# Reading a Nanobody's Interface with an RNA Methyltransferase, One Mutation at a Time

The target is a bacterial RNA methyltransferase; the sequence shown may be one domain of it.

Target sequence: MVYDQNLELAIDGVCNRWRGLKKKSMFGGIGYLLNGNMAFGIWQDHLVVRCGPKPYQECLEKDHTRVFDVTGRVMKGWVMVAPAGWAKTATLKAWMEIGRSFAKTLPPK

Starting nanobody, numbered sequentially along the chain: QVQLVESGGGLVQAGGSLKVSCAASGRTSGISAMAWFRQAPGKEREFVSGINSGGFIRYADSVKGRFTISRDNTKNTVSLQMDSLKPEDTAVYYCAAEVWSSGSDFFGSSTTYWGQGTQVTVSS

Folding the sequences together gives this model.
């Protein structure tokens, strides 16, 4: 698998008791889906967060963030967080809660 | 809708080198990662090395320091340079490509395409 395994361990440690969350592993990344809707994931060494349209601009203004464009287009409502932005557990958890909060607003799949 | 063609397999003596290549064609714009797997007789297919679209590289522990994966920026071609080959490296080497489809959920859909494999035989 071609993604950061230390980030995977850190995410799993934070969310291991979160209900409704399913992990989907692929070569290039991992998705964590809340009731079938992605909340956050991993691409390379970056945390991917689905923050949604309302907080999107505010999230991009935070340190160590960038647009999520690995599909060939910028995906509004999604950000990537570099290692410096997820290295501390408290900061990692705060990002994960942003993604979790948005995914909770979506119909279950 | 992605076709993968491996080439470069063959017979080589232990300690020797060989390079295998994989060319992707078709709808390649959605490829998120390409990887090499191998399967020895009587064993399960195992991951060897992979490279994602952003250039992040990984190796299985058994090949680190001996194998080098690379990608041609102008072609959807991924190569595996195999140095210091051992008899236990004998296997069919398969190229794989992962394609992520966009929908409402980025990671909700993916398809893995496989090549037909190329035989690598390392004699003692």

Every structure and outcome below is computed by a model that scores the interface, and none has been measured in a laboratory.

## 1. F106P

In CDR3, what happens when the aromatic F106 becomes proline, a smaller and more rigid residue?

Prediction: F106P is computed to be favorable, and it joins the running best. F106 sits against the target's F68, T71, M75 and W78; P106 keeps all of these neighbors except T71. Elsewhere, the binder's R58 loses a hydrogen bond to the backbone of M1 and its contact with Q5. The contacts therefore don't explain the gain, though proline does stay nonpolar among largely nonpolar neighbors.

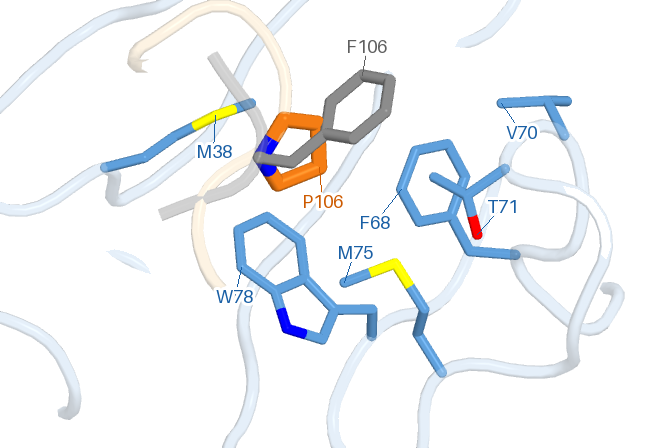
F106P in close-up, with the old side chain in gray, the new one in orange and target residues M38, F68, V70, T71, M75 and W78 in blue. Here and below, any dashes link polar atoms that lie close in one sampled model; some don't hold up in repeat predictions, and the text doesn't count them.

## 2. W100Q

Can glutamine, polar and flexible, stand in for the large aromatic W100 in CDR3?

Prediction: the modelled interface deteriorates, so W100 stays. The tryptophan lies against the target's W43, V70 and T71, while Q100 only grazes W43. R58 picks up Q5 and P106 picks up T71, but neither makes up for the change. Glutamine probably falls short because it lacks tryptophan's broad aromatic surface.

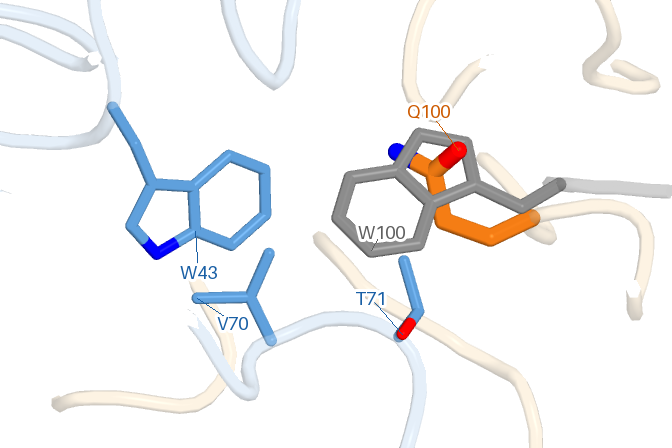
W100Q in close-up, with target residues W43, V70 and T71.

## 3. F56Y

In CDR2, what does adding a single hydroxyl group do, turning F56 into tyrosine?

Prediction: F56Y is computed to be favorable and is carried forward. F56 rests on the target's V2, Y3, Q44 and D45; Y56 keeps the first three. In CDR3, D105 now reaches M38 and T112 reaches F27. Tyrosine keeps the aromatic ring, and its polar hydroxyl may be more at ease than phenylalanine's edge in a neighborhood that includes Q44 and D45.

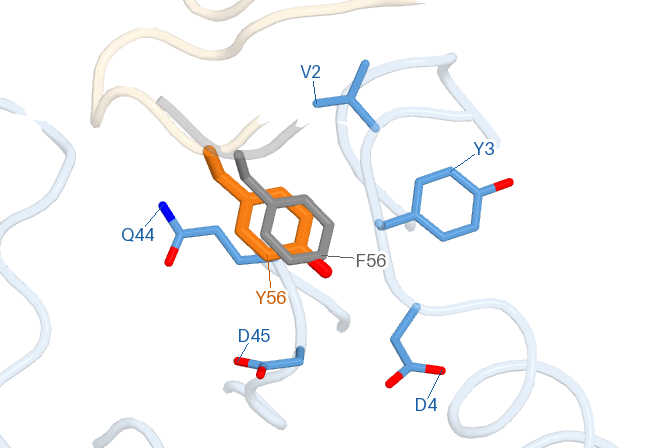
F56Y in close-up, with target residues V2, Y3, D4, Q44 and D45.

## 4. T112I

Near the end of CDR3, would T112 do better as isoleucine, which is larger and fully nonpolar?

Prediction: T112I is computed to be unfavorable, and the running best is unchanged. T112 touches the target's F27, and I112 touches both F27 and M26. On contacts alone this looks like a gain, so they don't account for the result. The extra bulk may fit poorly here.

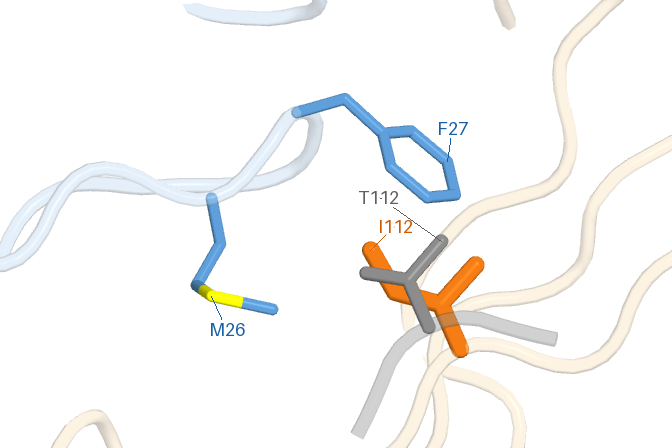
T112I in close-up, with target residues M26 and F27.

## 5. S102Y

S102 is a small residue in CDR3. Does a large aromatic tyrosine find something to hold there?

Prediction: the modelled interface is about as good as before, and S102 is kept. The serine has no steady partner on the target, whereas Y102 settles against T71. Meanwhile the binder's F107 loses its contact with W43. The new contact and the lost one may roughly cancel.

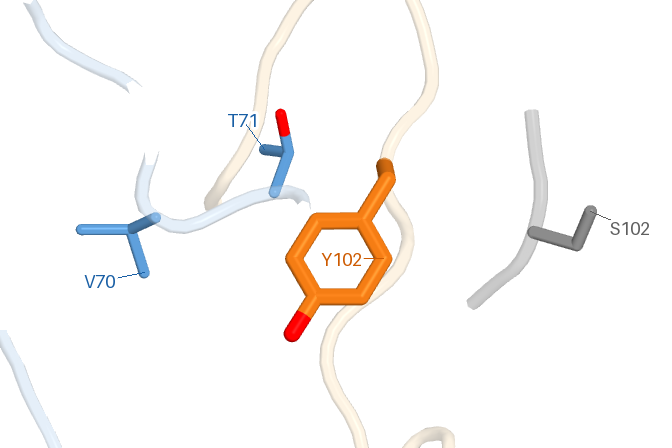
S102Y in close-up, with the old binder laid onto the new pose and target residues V70 and T71.

## 6. R58Y

In CDR2, can tyrosine replace the long, positively charged R58?

Prediction: the modelled interface deteriorates sharply, and R58 remains. The arginine lies on the target's M1 and V2, and its side chain hydrogen-bonds to the backbone of Y3. Y58 appears to do more: it also touches Y3 and bonds to the backbone of both Y3 and D4. Elsewhere, though, Y56 loses V2 and D105 loses its salt bridge with R50. Removing arginine's positive charge may matter, but the local contacts don't show why.

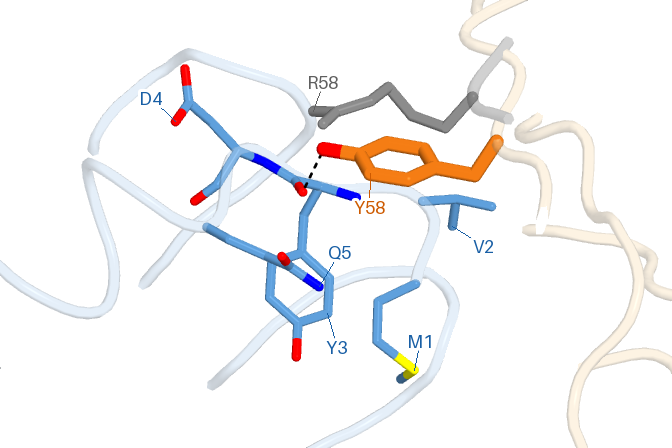
R58Y in close-up, with target residues M1, V2, Y3, D4 and Q5.

## 7. A35L

A35 is a tiny side chain in CDR1. Is there room for leucine?

Prediction: A35L is computed to be strongly unfavorable, and it is dropped. A35 sits against the target's F27. With L35 the model finds no placement it trusts, leaving no new contacts to compare. Leucine's added size is a likely cause.

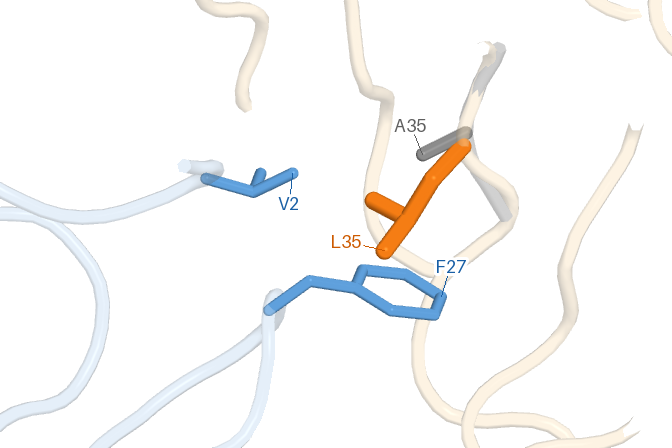
A35L in close-up, with the variant laid onto the earlier design's pose and target residues V2 and F27.

## 8. S102Y and T112I

What if the two CDR3 mutations S102Y and T112I are made together?

Prediction: the pair is computed to be unfavorable, and neither is adopted. Y102 again finds T71, where S102 has no steady partner, and I112 keeps T112's contact with F27. Alone, S102Y changes little and T112I does harm, so this result is consistent with position 112 being the weak point. The contacts themselves don't reveal the cost.

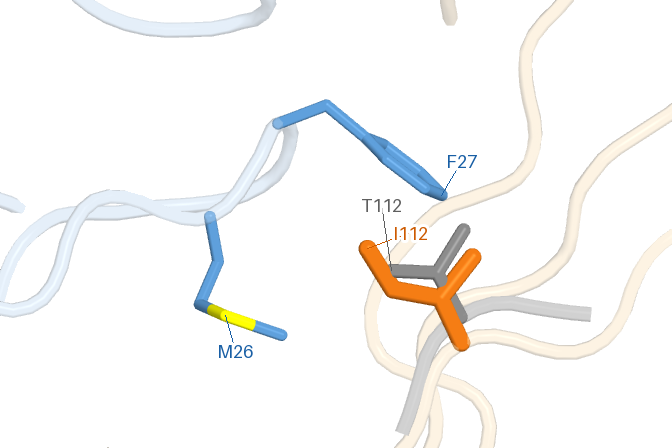
T112I in close-up, from the variant that also carries S102Y, with target residues M26 and F27.

## 9. A35K

Back in CDR1, how does A35 fare as lysine, which is long and positively charged?

Prediction: the modelled interface deteriorates greatly, and alanine stays. A35's contact with the target's F27 can't be followed into the variant, because the model again settles on no reliable pose. Lysine, like leucine, is far larger than alanine, so size is the simplest shared explanation.

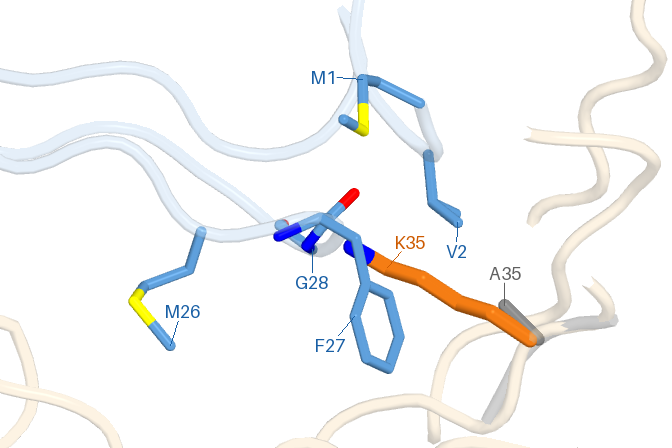
A35K in close-up, with the variant laid onto the earlier design's pose and target residues M1, V2, M26, F27 and G28.

## 10. W100V

If W100 in CDR3 is replaced by valine, nonpolar but much smaller, is that enough?

Prediction: W100V is computed to be highly unfavorable, and the tryptophan is retained. W100 spans the target's W43, V70 and T71; for V100 there is no pose firm enough to read contacts from. Valine is nonpolar, so losing tryptophan's size and aromatic surface is the likelier problem.

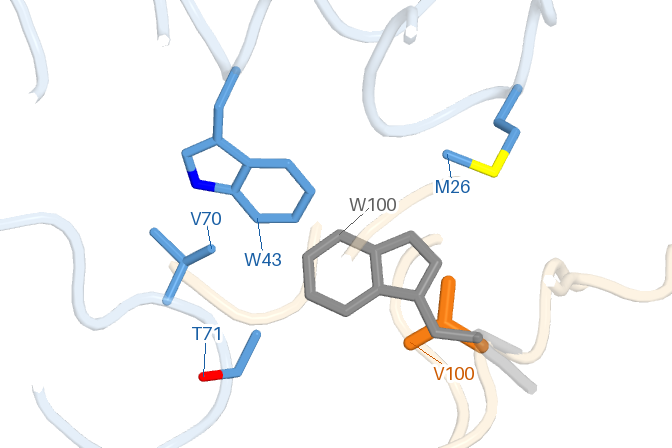
W100V in close-up, with target residues M26, W43, V70 and T71.

## 11. A33P

What does proline do in CDR1, in place of A33?

Prediction: the modelled interface is much worse, and A33 is kept. A33 touches only F27 on the target, while P33 touches V2, F27 and G28. Around it, W100 shifts from T71 toward G28 and G29, S102's backbone gains a hydrogen bond to R73, S32 leaves W43, and D105 loses its salt bridge with R50. Proline's bulk and stiffness may force this rearrangement.

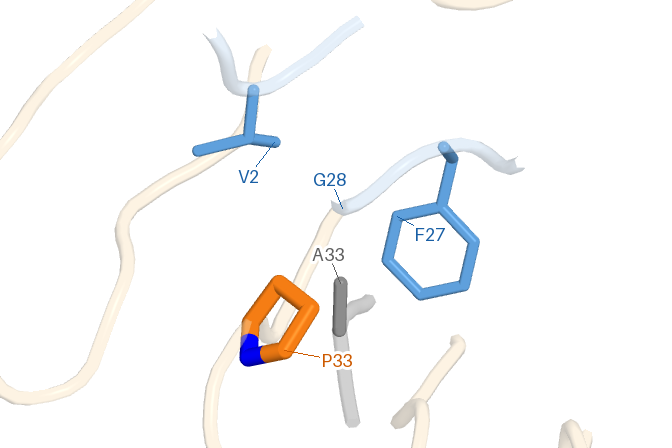
A33P in close-up, with target residues V2, F27 and G28.

## 12. I51L and Y56H

In CDR2, how do I51L, a subtle reshaping, and Y56H, a swap to a smaller ring, work as a pair?

Prediction: together they are computed to be strongly unfavorable, and both are discarded. Residue 51 grazes the target's V2 before and after. Y56 covers V2, Y3 and Q44, but H56 keeps only Q44. D105 also loses M38, and F107 loses W43. Histidine's smaller ring may cover too little, though this variant can't separate the two mutations.

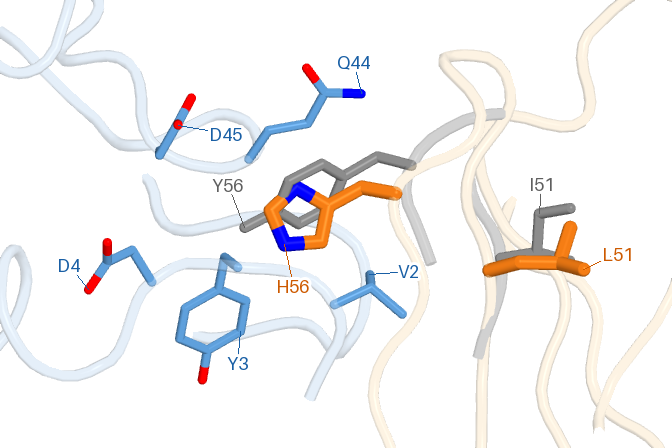
Y56H and I51L in close-up, with target residues V2, Y3, D4, Q44 and D45.

## 13. I51V

Does trimming I51 in CDR2 to valine make a difference?

Prediction: almost none; the modelled interface holds level, and I51 is kept. Both side chains are nonpolar, similar in size, and only lightly in touch with the target's V2. That probably explains the small effect.

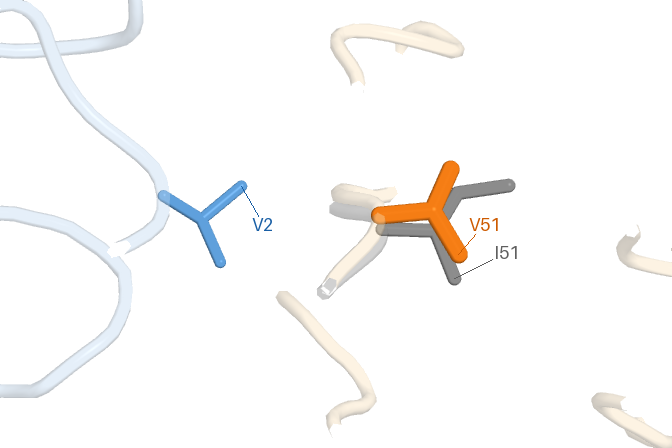
I51V in close-up, with target residue V2.

## 14. N52S and S101R

What follows from shortening N52 in CDR2 to serine while S101 in CDR3 becomes a long, charged arginine?

Prediction: the modelled interface improves greatly, and both mutations enter the running best. N52 lies against the target's W43; S52 instead hydrogen-bonds to Q44. S101 has no steady partner, and R101 merely brushes T71. S32's backbone now bonds to W43 in place of its earlier packing there, A33 reaches V2, and Y56 reaches D4, while W100 loses T71 and F107 loses W43. The serine's small, polar side chain may suit Q44, but the credit can't be divided between the two mutations.

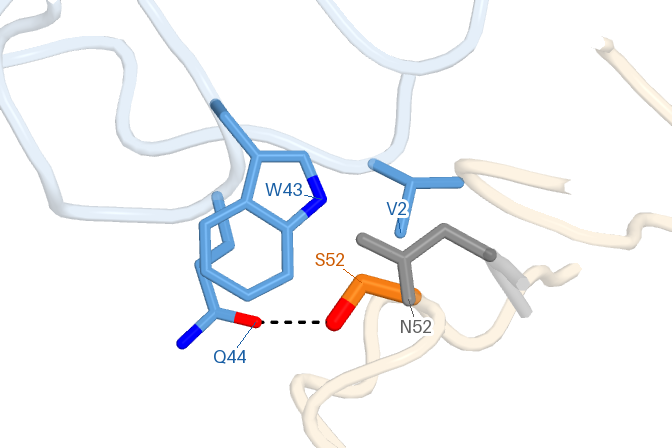
N52S in close-up, with target residues V2, W43 and Q44.

## 15. Y56E

Could Y56 in CDR2 give way to a negatively charged glutamate?

Prediction: Y56E is computed to be unfavorable, and tyrosine stays. Y56 touches the target's V2, Y3, D4, Q44 and D45, but E56 keeps only Q44 and brings its negative charge close to D45's. A33 also loses V2. New contacts from S53 to W43 and from F107 to K24 don't compensate. Repulsion between like charges is a probable contributor.

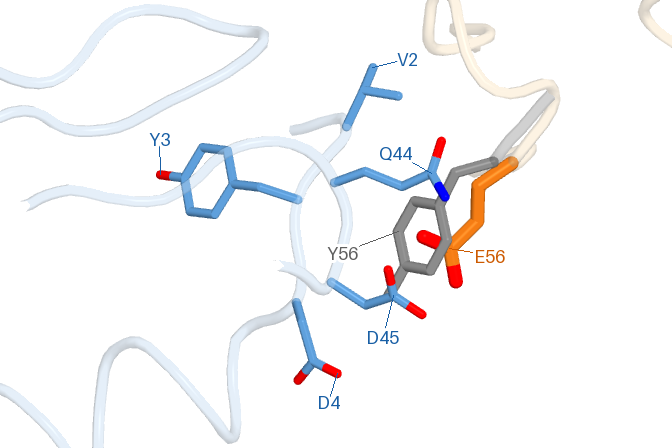
Y56E in close-up, with target residues V2, Y3, D4, Q44 and D45.

## 16. D105N and G108S

In CDR3, what happens when D105 loses its charge as asparagine and G108 gains a small side chain as serine?

Prediction: the modelled interface deteriorates, and neither mutation is kept. D105 rests on the target's M38 and hydrogen-bonds to its backbone; N105 makes only glancing contacts, including with M38 and K109. At 108, the binder's backbone keeps its hydrogen bond to K24. Further away, some contacts form, but S32 loses its bond to W43 and A33 loses V2. Removing a negative charge near K109 may hurt, yet the two mutations aren't tested apart.

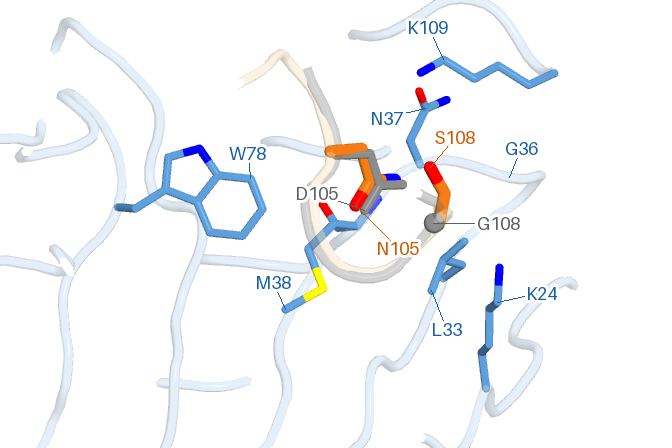
D105N and G108S in close-up, with target residues K24, L33, G36, N37, M38, W78 and K109.

## 17. S52L

Would the small, polar S52 in CDR2 be better as the larger, nonpolar leucine?

Prediction: S52L is computed to be very unfavorable, and serine remains. S52 hydrogen-bonds to the target's Q44. L52 lies against W43 and V70 instead, and S32's bond to W43, A33's contact with V2 and Y56's contact with Y3 all disappear. Leucine's side chain can't hydrogen-bond, which probably matters beside Q44.

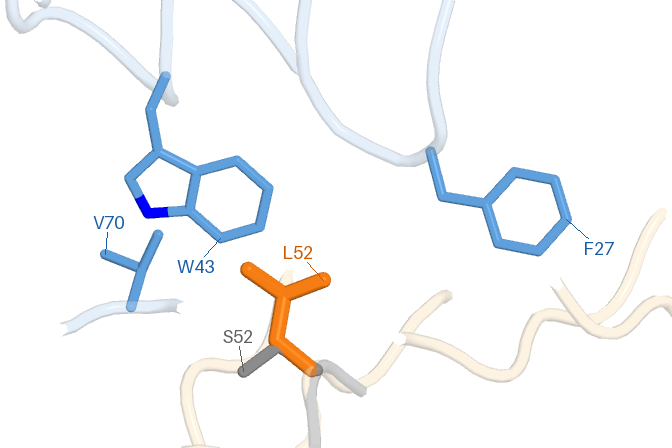
S52L in close-up, with the old binder laid onto the new pose and target residues F27, W43 and V70.

## 18. E98Q

In CDR3, does E98 need its negative charge, or will the similarly sized but neutral glutamine do?

Prediction: the modelled interface deteriorates severely, and E98 is retained. Its side chain hydrogen-bonds to the backbone of the target's F27 and G28 and also touches M26, F27 and G28. Q98 touches only M26 and F27. The whole pose shifts: S52 trades Q44 for the backbone of V70, and Y56 bonds to R66. Since size barely changes, the lost charge is the likely reason.

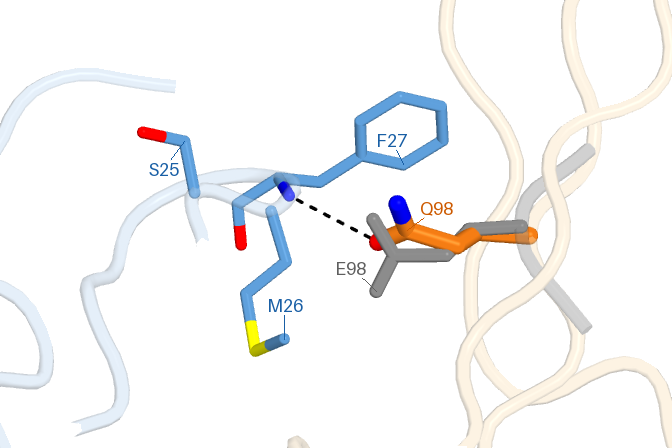
E98Q in close-up, with the old binder laid onto the new pose and target residues S25, M26 and F27.

## The best design

The overall best is the variant from trial 14, which carries F56Y, N52S, S101R and F106P. Its modelled interface is far better than the starting design's.

Final nanobody: QVQLVESGGGLVQAGGSLKVSCAASGRTSGISAMAWFRQAPGKEREFVSGISSGGYIRYADSVKGRFTISRDNTKNTVSLQMDSLKPEDTAVYYCAAEVWRSGSDPFGSSTTYWGQGTQVTVSS

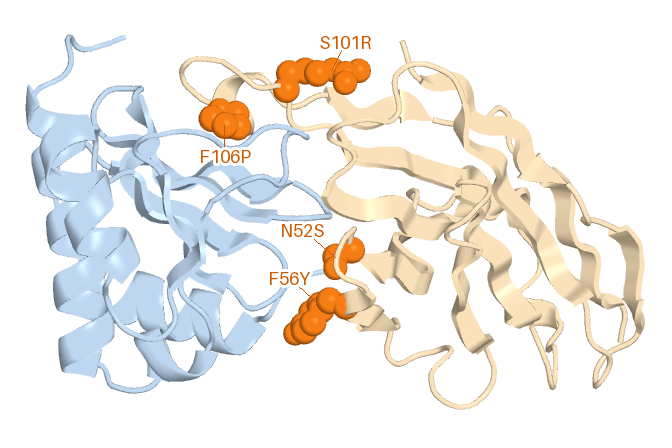
The whole final complex, with the target in pale blue, the binder in pale orange, and the side chains that differ from the start as orange spheres.

## What this target wants from a binder

The predictions favor a CDR3 that brings a large aromatic to position 100, near the target's W43 and V70; neither a polar nor a small nonpolar replacement serves. They favor glutamate at 98, bonded to the backbone of F27 and G28. F107, untested here, fills a mostly nonpolar site formed by M26, G29, I30, G31 and M38. Proline is preferred to phenylalanine at 106, and threonine to isoleucine at 112. Aspartate at 105 looks useful, though its only test came alongside G108S.

In CDR1, keep 33 and 35 small beside F27: proline at 33 and leucine or lysine at 35 all score much worse.

In CDR2, tyrosine suits 56, next to V2, Y3, D4, Q44 and D45, while a negative charge there is best avoided. Arginine is favored over tyrosine at 58. Serine at 52 does far better than leucine, but its advantage over asparagine is entangled with S101R. Positions 51 and 102 appear more forgiving, since I51V and S102Y each change little on their own.